# Fitting a minibinder to a bacterial catechol dioxygenase-like enzyme

A tyrosine sits on one of the target's strands, offering an aromatic ring among valines, a loop phenylalanine and a border of polar side chains. The target is a bacterial enzyme of the catechol 2,3-dioxygenase-like lactoylglutathione lyase family, and its partner is a 76-residue minibinder. All structures and outcomes here are computed, and none is measured.

Target sequence: MDYRLQVVTLSVGDVDRAAAFYIRRAGFTLDVDYHPAPGFRVVQLTPPGSSCSVQIGVGLTDAAPGSARATYLAVTDIEAAHRELTERGVEISAIRHKSPIDDWKGDWRPGTDPERRDYASLADFADPDGNAWAIQEIGFRPSQAAGGAEPHHTEPREGMTR

Starting binder: SPIDLSLDNLSAGILSFLEAKGASEEAIDALKKLAAELKADPDVTEEESDAAFYELIVKYGFDPLETHNHVVEYLR

Here is the predicted structure of the unmutated complex.
């Protein structure tokens, strides 16, 4: 049996404020805003290039507003993604990388991983309610990025990206 | 990419959901009757039709979020 992650629910306190953030700042596509009753609203939002969506709304979950952690967006060029989000007004952390990459409890170093290894480089942001997101670099290729550094791809260790 | 929850699309998606859940003949007939009534009424707003479909779903004991997620995937 194949499984496909379809939609993930995030809890927010102010649906319009959160939707505005995701659409205008984070660059997600608005799929639907469905409000058939005062106690039931679904706003579905899809990150660019993703087949999985997120839902925010009213009456969808008992989770505390802003309680989501460890939600990751894979990007092929973290420097380009970081710049894009910054220019859209997202308060995104400085980029950092794991070193050594194979020590999941190891140190964080400032900046993008010099070898552009998969899973090594991260930055974080949050929505207005505090739901936490990370961008993480996977699949960097110098031919896609100006400046032409050769990628060194190493197999990432599970769990080292936090 | 926006999903169009027009009256026709919403009613078709809900019918698909009810059939998939093995809903009673009464529930399915009620949906078909409601959809026909809303379609025939030129004064019905989208807000009013959305509310009517929602109330029908709740009346027959179905979860509105489960129904909605089925409809969205049906229309993709």
């Amino acid at each position: 049996m194949d499984y496909r992650l379809q939609v993930v629910t995030l809890s927010v306190g102010d649906v319009d404020r959160a939707a505005a953030f995701y659409i205008r700042r984070a660059g997600f596509t608005l799929d639907v805003d469905y409000h058939p009753a005062p106690g039931f609203r679904v706003v579905q939002l899809t990150p660019p290039g993703s087949s999985c969506s997120v839902q925010i709304g009213v009456g969808l979950t008992d989770a505390a507003p802003g309680s989501a952690r460890a939600t990751y967006l894979a990007v092929t060029d973290i420097e380009a993604a970081h710049r894009e989000l910054t220019e859209r007004g997202v308060e995104i952390s400085a980029i950092r990388h794991k070193s050594p990459i194979d020590d999941w409890k190891g140190d964080w170093r400032p900046g993008t991983d010099p070898e552009r290894r998969d899973y090594a480089s991260l930055a974080d942001f949050a929505d207005p309610d505090g739901n936490a997101w990370a961008i993480q670099e996977i699949g960097f290729r110098p031919s896609q990025a100006a400046g032409g550094a050769e990628p060194h791809h190493t197999e990432p260790r599970e769990g080292m990206t936090r | 990419s926006p999903i169009d929850l027009s009256l026709d699309n919403l009613s078709a998606g809900i019918l698909s959901f009810l059939e998939a859940k093995g809903a009673s003949e009464e529930a399915i007939d009620a949906l078909k009757k409601l959809a026909a009534e809303l379609k025939a009424d030129p004064d019905v707003t989208e807000e009013e039709s959305d509310a009517a479909f929602y109330e029908l779903i709740v009346k027959y004991g179905f979860d509105p979020l489960e129904t909605h997620n089925h409809v969205v995937e049906y229309l993709r």

The binder's opening loop runs beside target D31 and V32. Its helix 3 meets target Y34 and the loop carrying P36, A37 and F40, while helix 4 reaches across V42 toward Q55 and Q6. Every edit is made in the binder and judged against the current lead, initially the starting design.

## Round 1: Y54F and L65Q

Is the binder predicted to attach better after Y54F and L65Q?

Result: No, it attaches less well in the model. In helix 3, F54 keeps the tyrosine's contacts with target P36, A37 and F40. In helix 4, Q65 still lies against target F40 and L60 and adds hydrogen bonds to T9 and Q55, while binder E73 loses its bond to target Q6. An amide may suit those greasy neighbours poorly, but either edit could be responsible.

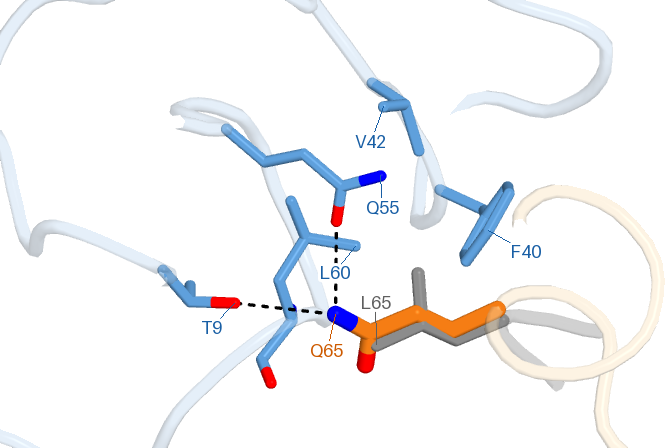
L65Q near target F40, Q55 and L60, with the old side chain gray, the new one orange and target residues blue. Here and below, any dashes link polar atoms that lie close in one sampled model; the text goes by what most predictions agree on, which may be fewer bonds.

## Round 2: P2H and D50F

Would P2H with D50F hurt the binder's predicted grip?

Result: Yes, it is expected to weaken binding. Histidine, like proline, only grazes target L30 and D31 from the opening loop. F50 in helix 3 rests on target Y34 and P36, as aspartate does. These unchanged contacts leave the loss unexplained.

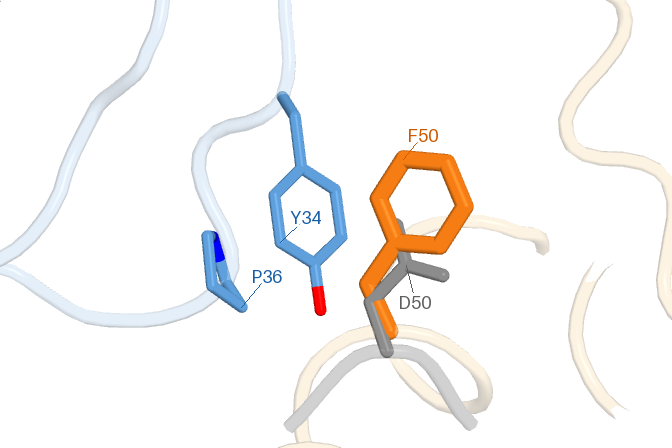
D50F beside target Y34 and P36.

## Round 3: N69S and E73Q

Do N69S and E73Q, both in helix 4, impair modelled binding?

Result: No, they improve it in the model, and this variant becomes the current lead. Serine gives up the hydrogen bond to target Q55. Q73 keeps a hydrogen bond to target Q6 but loses the packing there and the salt bridge to R4, and binder R76 lets go of target S53. Such losses do not account for a gain.

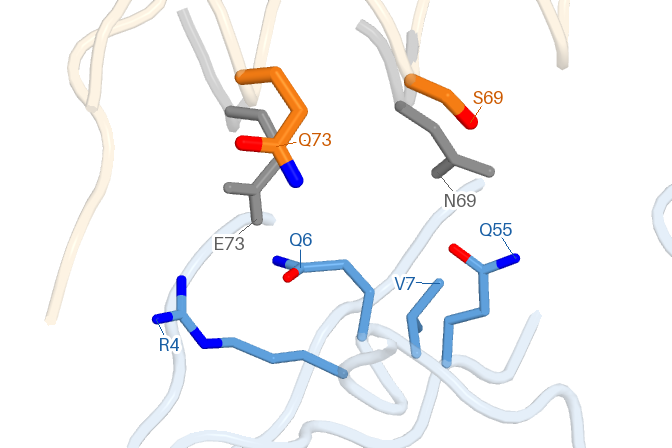
N69S and E73Q with target R4, Q6 and Q55.

## Round 4: A51G and Y54L

What happens to predicted affinity when A51G and Y54L enter helix 3?

Result: It falls sharply, and the binder cannot be placed with confidence. A51 only brushes target P36, whereas Y54 spans P36, A37 and F40. Leucine may cover that loop less well than a ring, and glycine may loosen the helix.

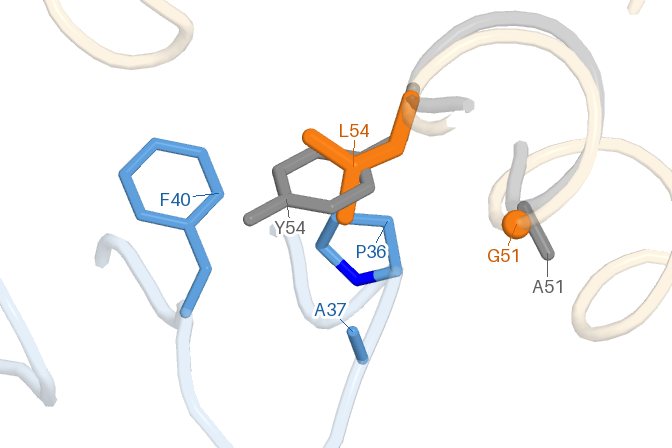
A51G and Y54L by target P36, A37 and F40.

## Round 5: S6N and H68F

Where does the variant with S6N and H68F stand against the current lead in predicted binding?

Result: Ahead, and both edits carry forward. Loop position 6 has no lasting target contact with either side chain. In helix 4, H68 touches target Y34 and V42, and F68 also reaches V32. A nonpolar ring plausibly suits this patch of valines and tyrosine, though this pairing cannot assign the credit.

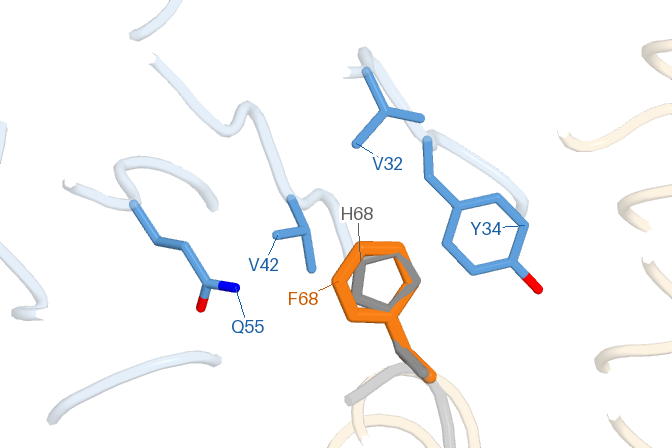
H68F among target V32, Y34 and V42.

## Round 6: F68N and R76A

Does the model have the binder attaching better after F68N and R76A?

Result: No, predicted attachment is far poorer. N68 retains only target V42, giving up V32 and Y34. The terminal A76 loses arginine's light touch on target Q6, D31 and Q44, and binder I3 stops packing against D31. Uncovering the hydrophobic patch is one likely cost.

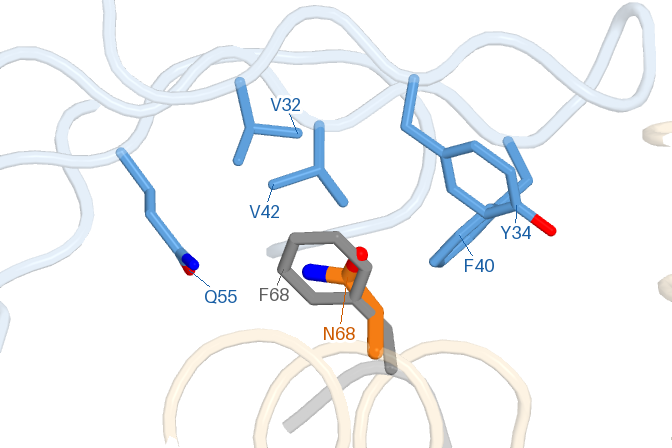
F68N with target V32, Y34 and V42.

## Round 7: P2G and I3L

Would P2G and I3L, in the opening loop, hurt the modelled grip?

Result: Yes, they are predicted to weaken it. L3 keeps the backbone hydrogen bond to target D31 and the contact with V32, but no longer packs against D31. G2 loses proline's faint contact with target L30, and binder S1 loses its backbone bond to D31. Glycine's flexibility or leucine's different branching may unsettle the loop.

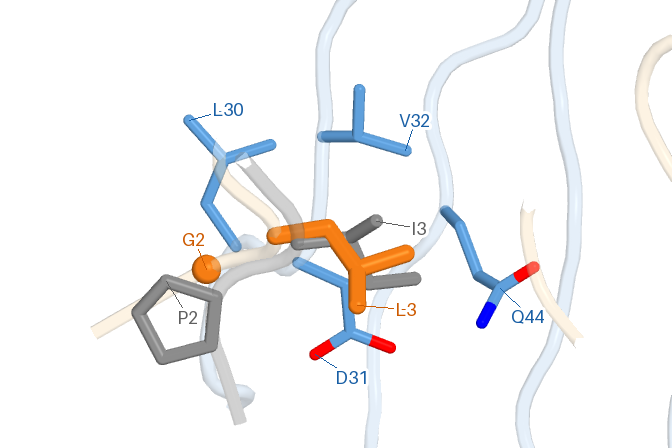
P2G and I3L along target L30, D31 and V32.

## Round 8: R76M

Does R76M impair predicted binding?

Result: Yes, modelled binding is severely impaired. Methionine finds no stable partner where arginine skims target Q6, D31 and Q44, and binder I3 slips off target V32. Such light contacts hardly explain so large a drop, but a positive charge near acidic D31 may matter.

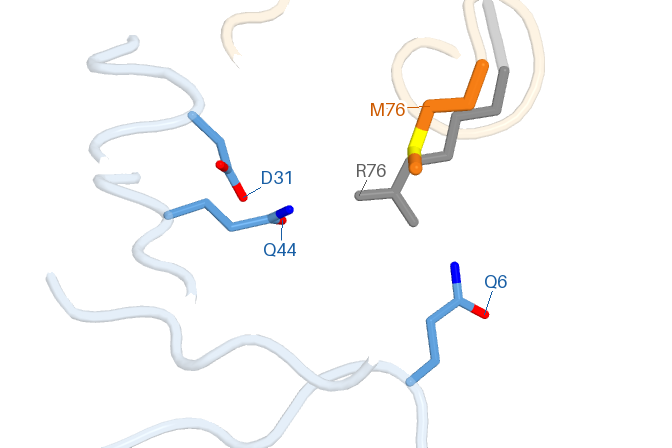
R76M near target Q6, D31 and Q44.

## Round 9: Y54F and F68R

What happens to computed affinity with Y54F and F68R?

Result: It falls steeply, with no reliable bound arrangement. F54 preserves a ring where tyrosine meets target P36, A37 and F40, whereas R68 puts a charge where phenylalanine covers V32, Y34 and V42. The arginine is the likelier culprit, although Y54F is not tested alone.

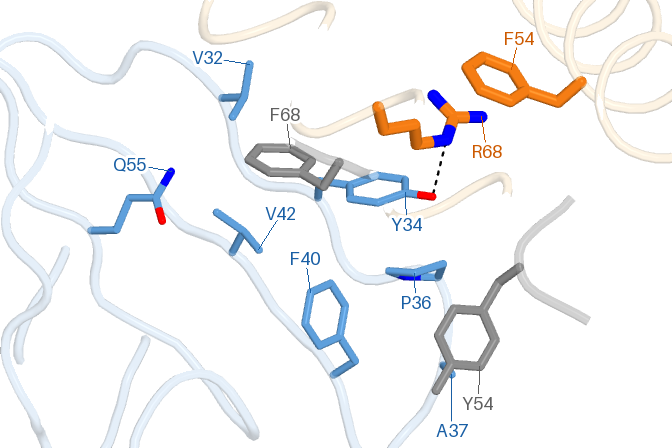
Y54F and F68R with target V32, Y34, P36, F40 and V42.

## Round 10: I3K

Where does I3K stand against the current lead in modelled binding?

Result: Far behind, and its placement is uncertain. Isoleucine packs against target D31 and V32 while its backbone bonds to D31. Lysine might seem a natural partner for aspartate, but a branched, nonpolar side chain probably holds this stretch in place better.

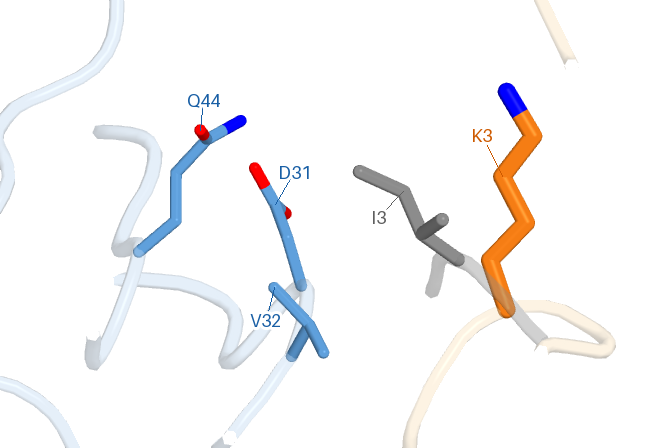
I3K laid onto the earlier design's pose, beside target D31 and V32.

## Round 11: I3Q

Is the binder expected to attach better after I3Q?

Result: No, much less well, and again the model settles on no trustworthy complex. Glutamine replaces isoleucine's hydrocarbon at target D31 and V32 without bringing a charge. That suggests the trouble extends to polar, flexible side chains generally.

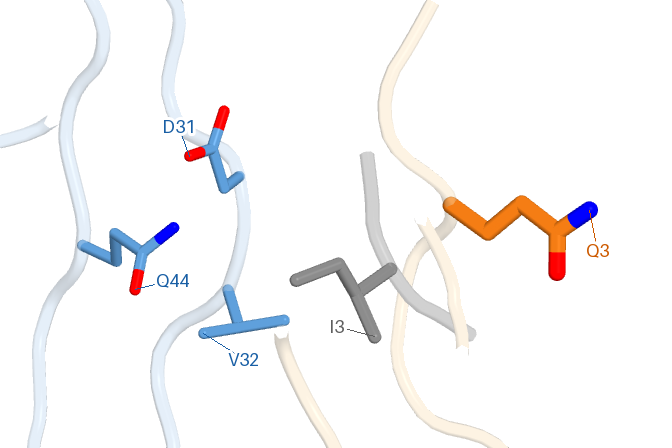
I3Q beside target D31, V32 and Q44.

## Round 12: P64I

Would P64I hurt the predicted grip?

Result: Yes, greatly, and the modelled binding position becomes doubtful. P64 in helix 4 rests against target F40. Isoleucine is also nonpolar, so proline's compact ring or its hold on the backbone is probably what counts.

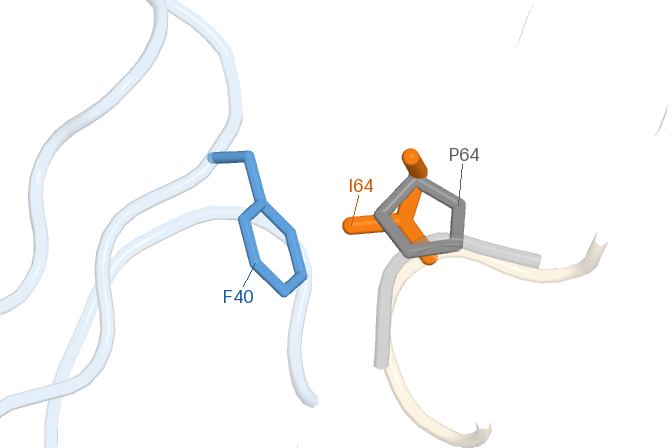
P64I laid onto the earlier design's pose, next to target F40.

## Round 13: S69N

Does S69N impair computed binding?

Result: No, it improves it in the model and gives the new current lead. Asparagine restores the hydrogen bond to target Q55, which serine seems too short to make. Binder Q73 gains packing against target Q6, while I3 loses it against V32. This reversal suggests that round 3 owes its gain to E73Q, though the surrounding sequence now differs.

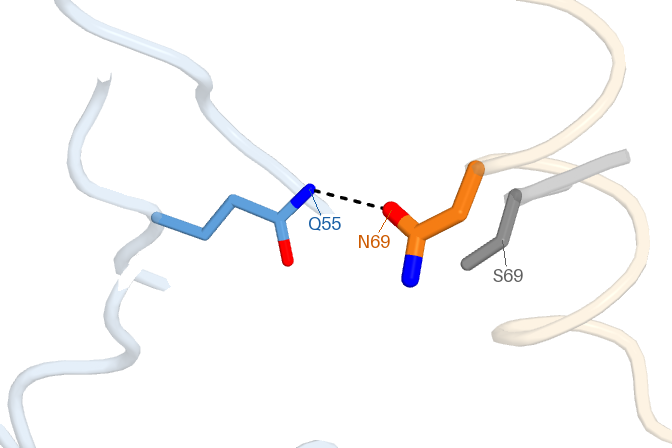
S69N facing target Q55.

## Round 14: D50M and Q73W

What happens to predicted affinity with D50M and Q73W?

Result: It falls. M50 meets target Y34 and P36 just as aspartate does, while W73 barely reaches target Q6, against which glutamine packs. The indole may be too bulky for this polar spot, but the methionine could share the blame.

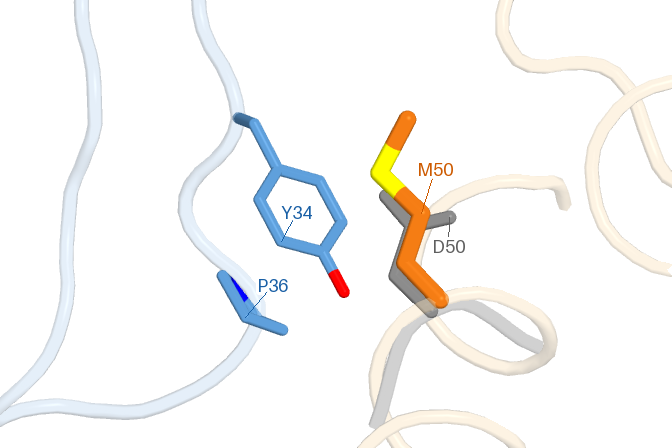
D50M against target Y34 and P36.

## Round 15: F68H

Where does F68H stand against the current lead in predicted binding?

Result: Far behind. Histidine keeps target Y34 and V42 but loses V32, and binder I3 regaining V32 does not compensate. This lone reversal shows that the model prefers phenylalanine here, presumably for its larger, nonpolar ring.

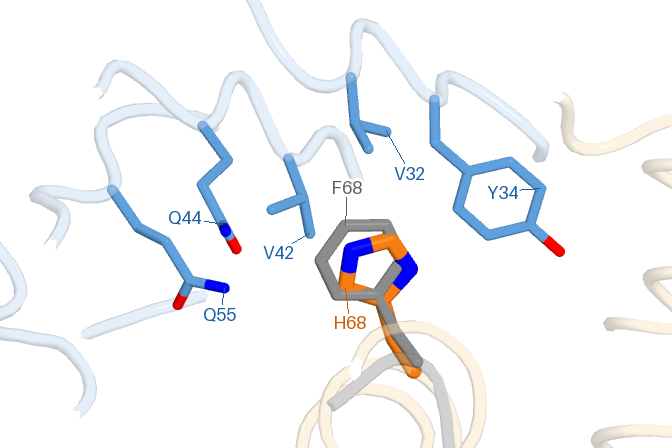
F68H among target V32, Y34 and V42.

## Round 16: P64E and F68S

Is the binder predicted to attach better after P64E and F68S?

Result: No, far less well, and no dependable placement emerges. Glutamate replaces the proline at target F40, and serine replaces the ring over V32, Y34 and V42. Both bring polar groups to nonpolar surface, and either might suffice.

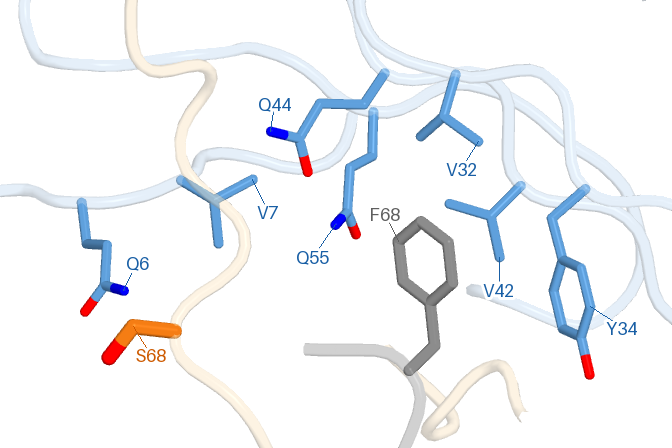
F68S laid onto the earlier design's pose, near target V32, Y34 and V42.

## Round 17: F68V

Would F68V hurt the computed grip?

Result: Yes, predicted binding weakens, though less than with histidine. Valine keeps target Y34 and V42 but misses V32, which binder V72 now touches. Binder R76 gains a hydrogen bond to target T46, and S1 loses its bond to D31. Nonpolar character seems to help at position 68, with size helping further.

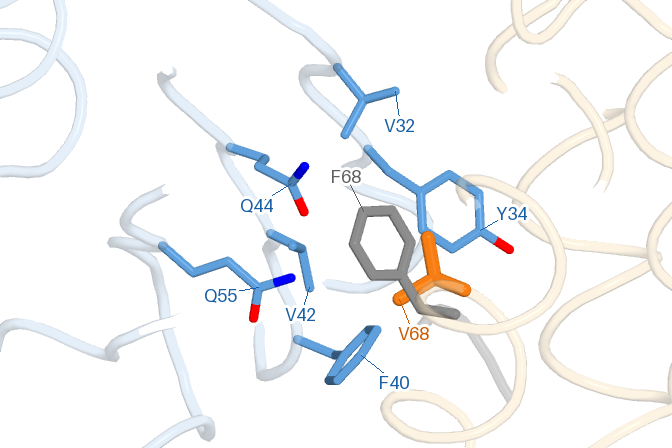
F68V among target V32, Y34 and V42.

## Round 18: L5A

Does L5A impair modelled binding?

Result: Yes, the predicted loss is large. Leucine extends from the opening loop onto target V32 and Y34, whereas alanine holds neither. Binder S1 also loses its backbone bond to target D31, suggesting that leucine anchors the loop.

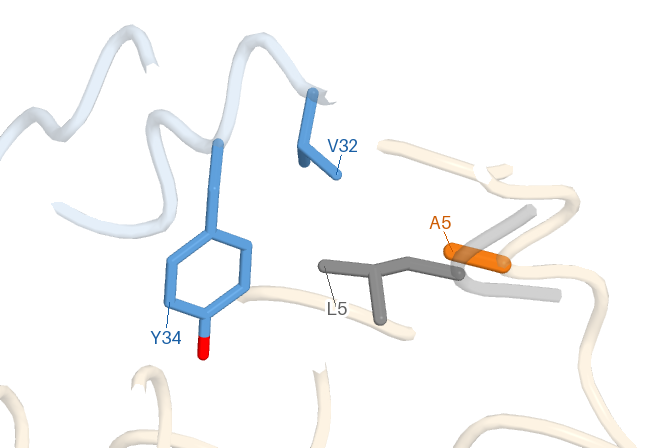
L5A beside target V32 and Y34.

## What this target wants

The best design comes from round 13 and differs from the start by S6N, H68F and E73Q. Its predicted binding is far better, and its interface is modelled with confidence.

Final binder: SPIDLNLDNLSAGILSFLEAKGASEEAIDALKKLAAELKADPDVTEEESDAAFYELIVKYGFDPLETFNHVVQYLR

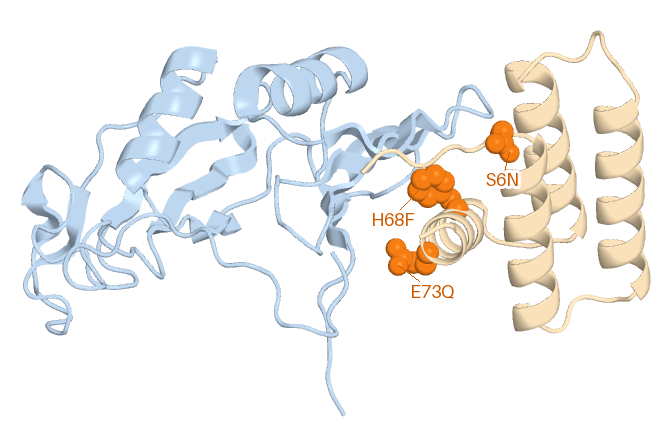
The final complex, with the target pale blue, the binder pale orange and the side chains that differ from the start as orange spheres.

The predictions favor nonpolar cover for the target's hydrophobic patch: binder F68 over V32, Y34 and V42, L5 on V32 and Y34, and P64 against F40. Binder I3, whose backbone bonds to target D31, is best left branched and nonpolar. Binder D50, Y54 and L65 also stay, though they are only tested in paired edits.

At the polar border, the predictions favor binder N69 bonding to target Q55, Q73 beside Q6, and R76, which in the final model forms a salt bridge with D31. They argue against polar side chains at binder positions 3 and 68, smaller ones at 5 and 68, and losing P64 or the charge at 76.